# Redesigning an antibody Fv against a Vibrio acetyltransferase

Target, an acetyltransferase from Vibrio (possibly a single domain of it): MTNFKHDEDQGRYQVEVAPNQWAHLDYSAQGEVLAITHTFVPDELRGQGCGKVLMETVLKDMEASGKKVKPICSYAVVYLQRQTQWQHLLAN

Starting Fv, numbered sequentially along each chain: VH: QVQLVQSGAEVKKPGASVKVSCKASGYTFTNAEINWVRQATGQGLEWMGWIDLENGGTGYAQKFQGRVTMTRNTSISTAYMELSSLRSEDTAVYYCARLDLNDLPLSLKYWGQGTTVTVSS VL: QSVLTQPPSVSAAPGQKVTISCSGSSSNIGYFGVSWYQQLPGTAPKLLIYDNNKRRSGIPDRFSGSKSGTSATLGITGLQTGDEADYYCGTFDSSLSPDVVFGGGTKLTVL

In silico complex, binder last:
Amino acid sequence: MTNFKHDEDQGRYQVEVAPNQWAHLDYSAQGEVLAITHTFVPDELRGQGCGKVLMETVLKDMEASGKKVKPICSYAVVYLQRQTQWQHLLAN
Amino acid sequence: QVQLVQSGAEVKKPGASVKVSCKASGYTFTNAEINWVRQATGQGLEWMGWIDLENGGTGYAQKFQGRVTMTRNTSISTAYMELSSLRSEDTAVYYCARLDLNDLPLSLKYWGQGTTVTVSS
Amino acid sequence: QSVLTQPPSVSAAPGQKVTISCSGSSSNIGYFGVSWYQQLPGTAPKLLIYDNNKRRSGIPDRFSGSKSGTSATLGITGLQTGDEADYYCGTFDSSLSPDVVFGGGTKLTVL
């Protein structure tokens, strides 16, 4: 199971993508719509699939919380355009 | 380490089709997309579209809608680009390039060696 | 017409510095990270810079990138004759699906 922390007050998910190694995702909220504004994986983790771990973990939690998603950061825009299994979460 | 090896040069007549292959090797991840980019002699790079190697999803640049078909065979890690109704202005080097959706930030990091397609009467 | 605008050529002597500009819009450079590619004669493009200013592993630090607003810049210092190549900027464009878009290319001549 992937460990994560969700700071709702700051609008940040932190995801443990490897032992003691963390990626994060920032969002801003307007009601039930969470706009993903920033994604970050440290350069030393590049090539280990951490972007997918980050996005899948966060999108699962947002879905479970009944949220809709608006991709703002460039990675999230491309990810959600290509990954059709998550497109039901997209805000109108 | 990802490598992309493309099929050999092709000579075609106007009205024919060409199918270029791009074999990927590199075993870390299968969730990636192959982008196709062409370059006419002395010209710039022109993006044609993408195909996801895992699910086969595609998206094509508007200029090529209706003439291009991108496919893949996952058992041999090979992507294909087929361009139909060829014209002399389709003479170009055709490249495949990999974009890895699992890595941040997004970039076309790995490129095939290119396949020269010549369309002449 | 390229979606992104680059000067068609630049030149400088060995040891000098050049910059190559790439001008776009809010739907591309203003929204997505910019990559820079080097194409040596007769070869495939090679990624140099991604996400505006990050160097690909193995690229010397005399190559640098930056972005301001809807424009991006590739900088090359300590020019060598082996730097003579075509250089392309590339990014995504959100006014499309999103598509990958490139600049028209800049031929660098080292005199």

Every structure and binding outcome described here was predicted by computation, and none was measured in an experiment.

## 1. VH E54D and VL S97Y

The mutant carrying VH E54D and VL S97Y was predicted to bind worse than the starting Fv, which remained the working design. In CDR-H2, VH E54 had only grazed target K52, and the shorter aspartate formed a salt bridge with it. In CDR-L3, however, the backbone hydrogen bond from VL S97 to target Q81 dwindled to a faint touch with tyrosine. A few contacts appeared elsewhere, but VH L106 lost its hold on target Y75 and V78. These losses may have outweighed the new salt bridge.

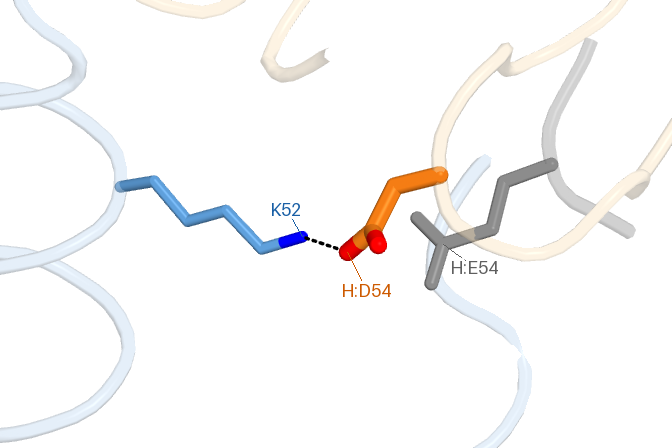
VH E54D beside target K52, with the old side chain in gray, the new one in orange and the target in blue. Throughout, dashed lines are the polar contacts of just the one model drawn; some don't hold up in repeat predictions, and the text doesn't count them.

## 2. VL Y31M and VL F92L

Pairing VL Y31M with VL F92L gave a far poorer predicted binder. VL Y31 in CDR-L1 had hydrogen-bonded to the backbone of target I72 and rested against target V77, while VL F92 in CDR-L3 had covered target V78. Methionine and leucine are hydrophobic, but they offer neither a flat ring nor a hydroxyl. The mutant could not be placed reliably on the target, so its contacts were unknown, and it was dropped.

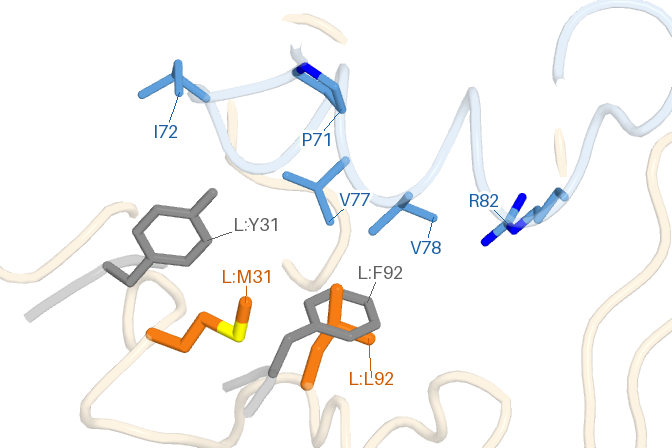
VL Y31M and VL F92L with target P71, I72, V77, V78 and R82.

## 3. VH L106E

The single replacement VH L106E, in CDR-H3, was predicted to bind worse and was not kept. Leucine had lain against target Y75 and V78, whereas glutamate reached only Y75. VL F32 picked up a contact with target V78, but this did not make up the difference. That face of the target helix is largely nonpolar, and a carboxylate probably gives up water there for little return.

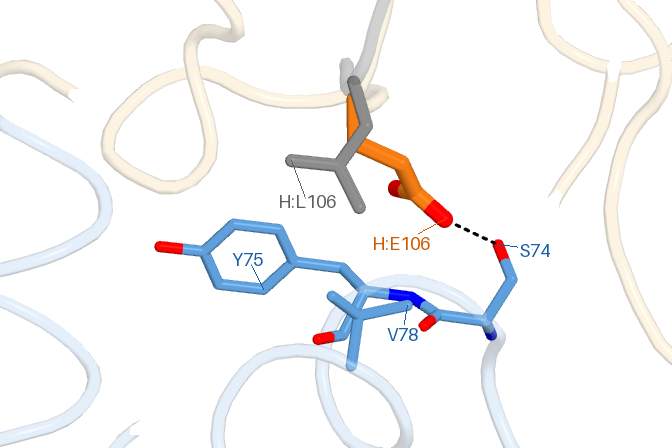
VH L106E near target S74, Y75 and V78.

## 4. VH W50Y and VL F32H

With VH W50Y and VL F32H, the Fv was predicted to bind better, and it became the working design. In CDR-H2, VH Y50 leaned on target R82 just as tryptophan had. In CDR-L1, VL H32 preserved phenylalanine's contact with target S74 and added a hydrogen bond, something its ring nitrogens allow. Elsewhere, the backbone of VH L104 lost a hydrogen bond to target R46. The bond to the serine was a plausible source of the gain, although this mutant alone could not separate the two replacements.

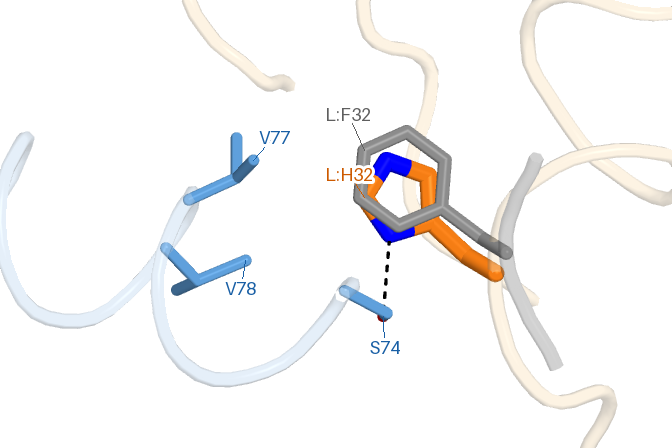
VL F32H near target S74, V77 and V78.

## 5. VH P105I and VH S107D

Two CDR-H3 replacements, VH P105I and VH S107D, made a poorer predicted binder than the working design. Isoleucine met target R46 as proline had. VH S107 had lacked a lasting partner, and the aspartate formed a salt bridge with the same arginine. VH D103 also paired with target R46, but no longer lay against target G47. Meanwhile, VH L101 left target R82, and VH N102 lost a backbone hydrogen bond with target K52. The new charge pairs may have drawn the loop out of a better arrangement.

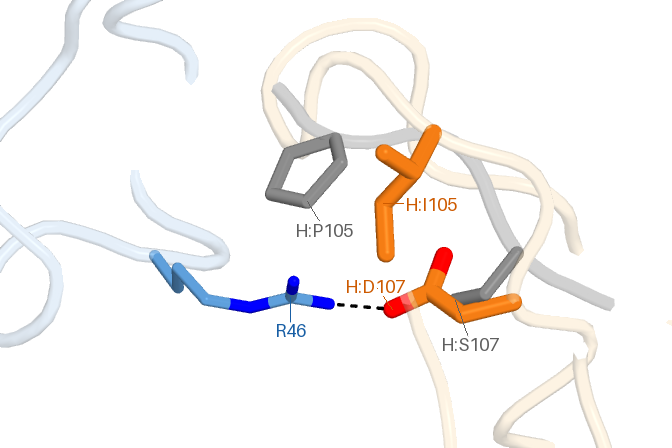
VH P105I and VH S107D around target R46.

## 6. VH D103L and VL S97H

Combining VH D103L and VL S97H made predicted binding far worse. VH D103 had nestled against target G47 and hydrogen-bonded to its backbone. Leucine, whose side chain cannot make that bond, contacted target V41 instead. VL H97 lost the serine's backbone bond to target Q81 and found no stable substitute. The Fv also moved on the target, parting VH L101 from target R82 and breaking the backbone bonds of VH N102 with target G51 and K52. Both replacements were discarded.

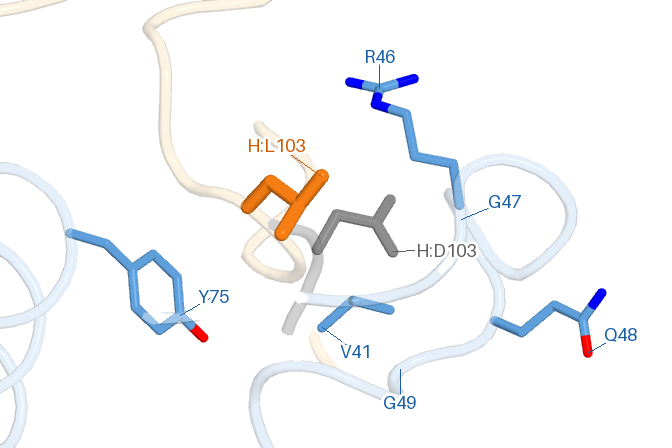
VH D103L among target V41, R46, G47, Q48, G49 and Y75.

## 7. VH Y50A and VL H32L

The mutant with VH Y50A and VL H32L was a much poorer predicted binder and was set aside. Alanine removed the ring that had met target R82, and leucine removed the nitrogen that had bonded to target S74. No dependable model of the complex emerged, so either loss, or both, could have been responsible.

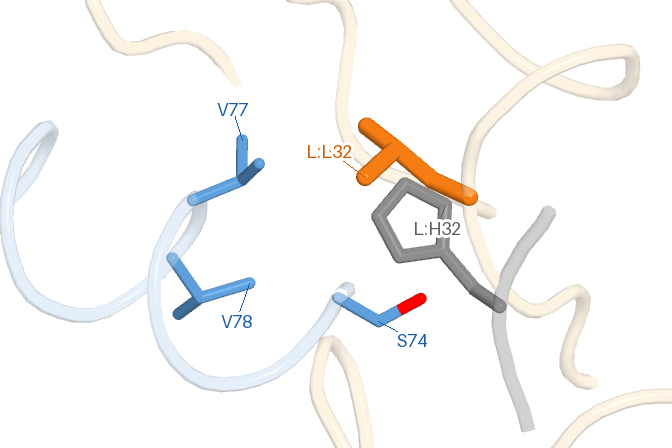
VL H32L with target S74, V77 and V78.

## 8. VH E33F and VH E54W

After VH E33F and VH E54W, the Fv was predicted to bind far worse than the working design. VH E33 in CDR-H1 had formed a salt bridge with target R82, but phenylalanine turned to target V78. VH W54 settled against target R82, where the glutamate had merely brushed target K52. The Fv sat differently, and although VH L101 gained contact with target Y75, it left target R82, while VH N102 came away from target G49 and G51. Aromatic contact was apparently no substitute for pairing the arginine's charge, though the two replacements were not tested separately.

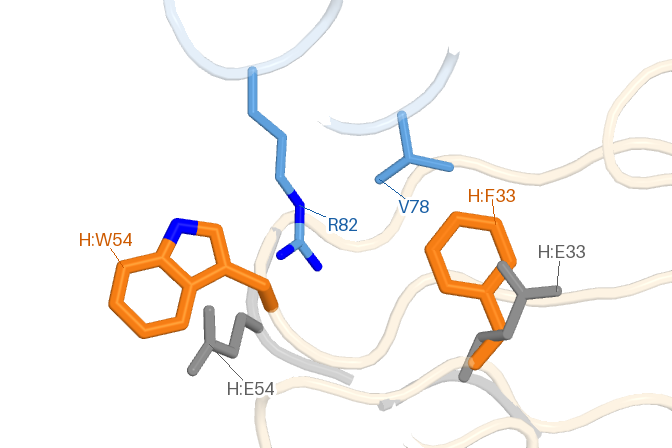
VH E33F and VH E54W with target V78 and R82, the old binder overlaid on the new pose.

## 9. VH P105Y and VL P98Y

Introducing VH P105Y and VL P98Y left predicted binding about the same, and neither was adopted. VH Y105 took over proline's contact with target R46. In CDR-L3, VL Y98 retained the contact with target Q81 and the backbone hydrogen bond to target R82, and also reached target V77. Both sites seemed to have room for a large ring, but filling that room brought no net benefit.

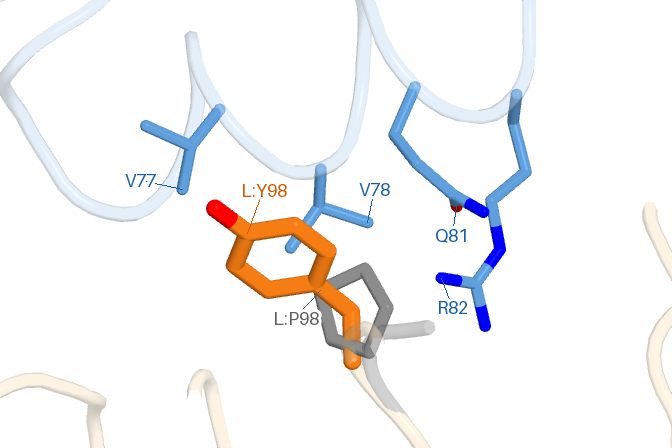
VL P98Y beside target V77, V78, Q81 and R82.

## 10. VL Y31I and VL P98W

Together, VL Y31I and VL P98W produced a far poorer predicted binder, which was dropped. VL I31 gave up the tyrosine's hydrogen bond to target I72 and its contact with target V77, and only skimmed target S74. VL W98 kept proline's contacts and added target V77, while neighboring VL S97 lost its bond to target Q81. Since a ring at VL 98 had been tolerated in mutant 9, and mutant 2 had also lacked VL Y31, removing that tyrosine was the likelier cause.

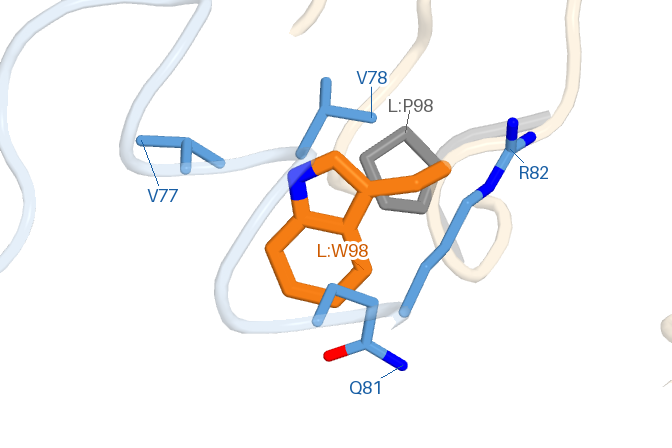
VL P98W beside target V77, V78, Q81 and R82.

## 11. VL P98L and VL V100I

The CDR-L3 pair VL P98L and VL V100I yielded a better predicted binder, and both entered the working design. Proline had rested on target Q81, and leucine extended this to target V77 and V78, although the backbone bond to target R82 was not seen in this model. Neither valine nor isoleucine at VL 100 consistently touched the target. A branched aliphatic side chain may fit the two target valines better than the rings tried earlier, but an indirect contribution from VL I100 could not be excluded.

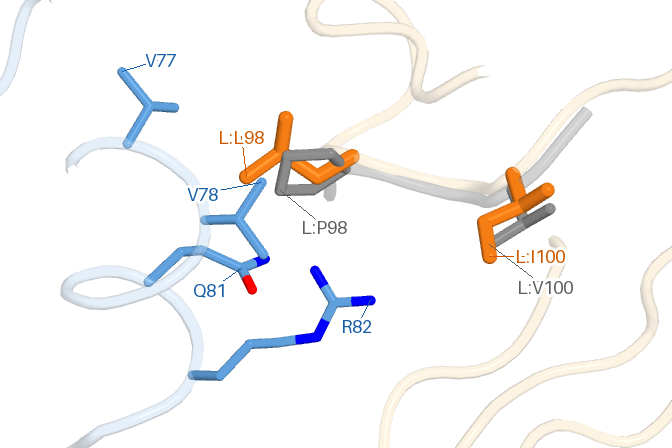
VL P98L and VL V100I with target V77, V78, Q81 and R82.

## 12. VL H32F

The reversion VL H32F was predicted to bind worse, so histidine stayed. Phenylalanine still touched target S74 but could not hydrogen-bond to it, and VL S97 lost its bond to target Q81. New contacts elsewhere, including a salt bridge between VL K54 and target D43, did not compensate. By isolating one half of mutant 4, this result supported the inference that the target serine favors a polar partner.

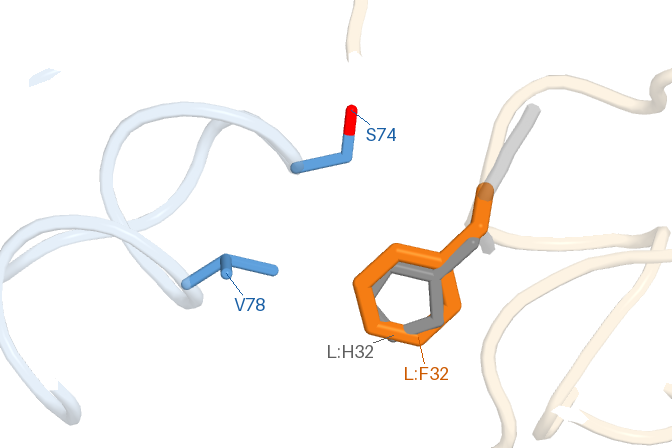
VL H32F near target S74 and V78.

## 13. VH Y50W

The reversion VH Y50W was predicted to bind about as well as the working design, which kept its tyrosine. Either ring lay against target R82. Elsewhere, VH S107 gained a hydrogen bond to target R46, and VH N31 lost one to target Q83. The two aromatics appeared interchangeable, suggesting that the gain in mutant 4 had come mainly from VL H32.

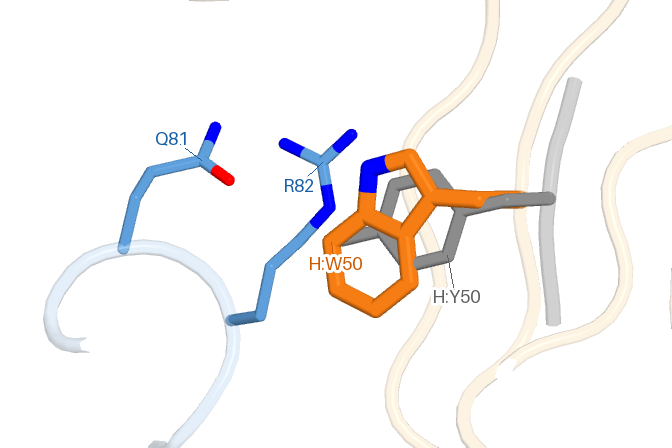
VH Y50W near target Q81 and R82.

## 14. VH N102G

On its own, VH N102G in CDR-H3 gave a better predicted binder and was carried forward. Asparagine had pressed against target G49 and K52 while its backbone hydrogen-bonded to that of target G51. Glycine kept only the backbone bond, so the contacts alone did not explain the gain. Lacking a side chain, glycine may have relieved crowding at the start of the target helix or let the loop turn with less strain.

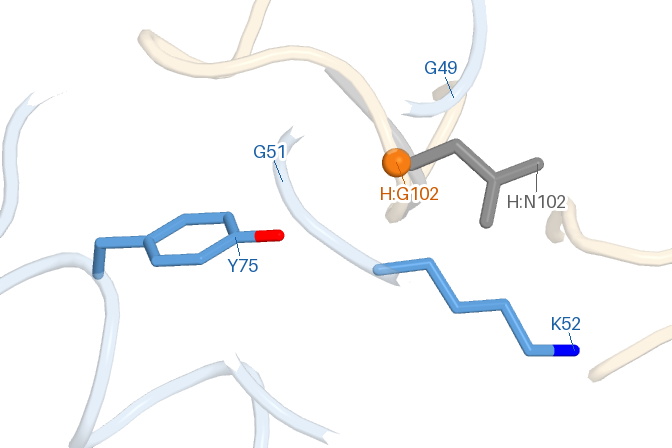
VH N102G with target G49, G51, K52 and Y75.

## 15. VH N55S

VH N55S, in CDR-H2, made little difference to predicted binding, and asparagine was retained. It had hydrogen-bonded to the backbone of target R82, whereas the shorter serine made no persistent contact. That bond probably contributed little, perhaps because water could satisfy the same groups.

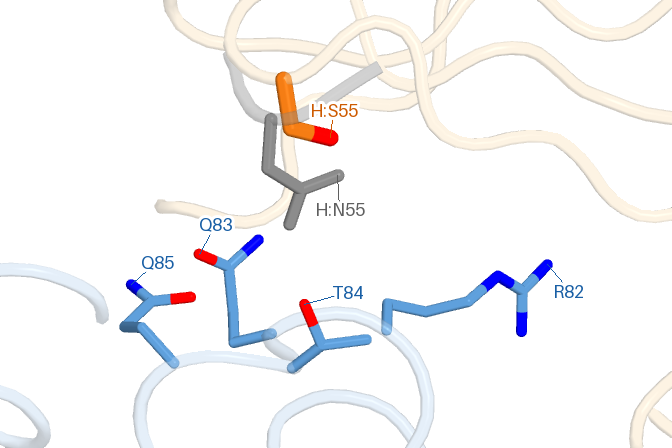
VH N55S near target R82, Q83, T84 and Q85.

## 16. VH L101F and VH L106Q

With VH L101F and VH L106Q, both in CDR-H3, the mutant was predicted to bind worse, and the leucines stayed. VH F101 maintained the backbone bond to target Y75 and the contact with target R82, and VH Q106 still met target Y75 and V78. Only the seemingly dispensable bond from VH N55 disappeared, so the contacts offered little explanation. A polar amide on a nonpolar patch would echo mutant 3, but the bulk of phenylalanine might also have mattered.

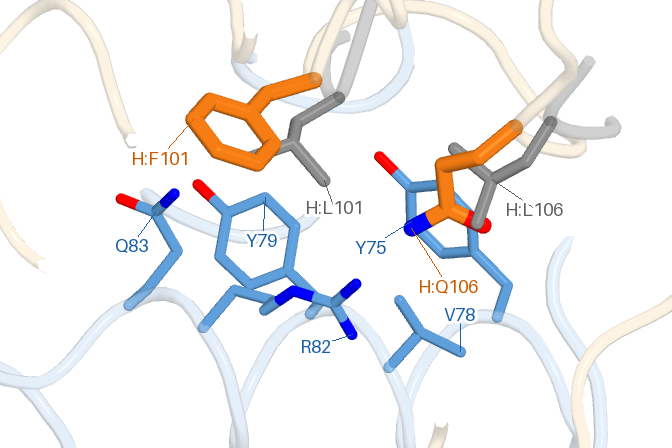
VH L101F and VH L106Q among target Y75, V78, Y79, R82 and Q83.

## 17. VH Y50W and VH S107T

VH Y50W combined with VH S107T was a comparable predicted binder and was not adopted. Tryptophan again stood in for tyrosine against target R82, and threonine, like serine, had no regular partner. VH G102 gained a backbone bond with target C50, and VL K54 a salt bridge with target D43, while VH N55 and VL L98 lost hydrogen bonds to target R82. These changes were presumably minor or offsetting.

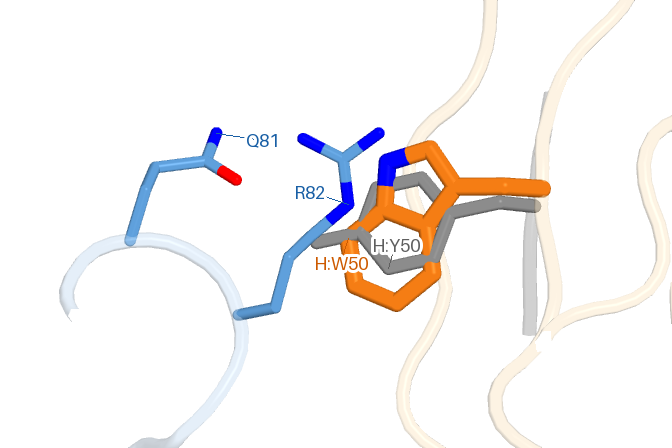
VH Y50W beside target Q81 and R82.

## What this target wants from a binder

The best design overall was mutant 14, which carried VH W50Y and N102G with VL F32H, P98L and V100I. It was predicted to bind far better than the starting Fv, and its interface was modeled with confidence.

Final design: VH: QVQLVQSGAEVKKPGASVKVSCKASGYTFTNAEINWVRQATGQGLEWMGYIDLENGGTGYAQKFQGRVTMTRNTSISTAYMELSSLRSEDTAVYYCARLDLGDLPLSLKYWGQGTTVTVSS VL: QSVLTQPPSVSAAPGQKVTISCSGSSSNIGYHGVSWYQQLPGTAPKLLIYDNNKRRSGIPDRFSGSKSGTSATLGITGLQTGDEADYYCGTFDSSLSLDIVFGGGTKLTVL

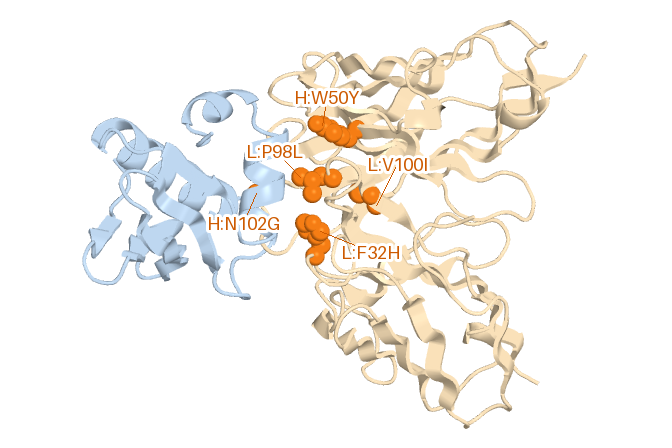
The whole final complex, with the target in pale blue, the binder in pale orange and the side chains that differ from the start as orange spheres.

Along the target helix bearing Y75, V77 and V78, the predictions favored nonpolar cover, supplied by VH L104 and L106 and by VL F92 and L98. At the edge of that patch they favored rings able to hydrogen-bond: VL H32 for target S74 and, on less direct evidence, VL Y31 for the backbone of target I72. Target R82 was best served by an acid at VH 33, flanked by VH L101 and either tyrosine or tryptophan at VH 50. The glycine-rich target stretch from G47 to G51 suited partners for its backbone, with glycine at VH 102 and aspartate at VH 103.

The predictions disfavored an acid at VH 106 and a purely nonpolar side chain at VL 32. Paired replacements also argued against removing the rings at VL 31, VL 92 and VH 50, or exchanging the acids at VH 33 and VH 103 for hydrophobic residues. Extra salt bridges to target K52 or R46 brought no predicted advantage when existing CDR-H3 contacts were lost in the same mutant.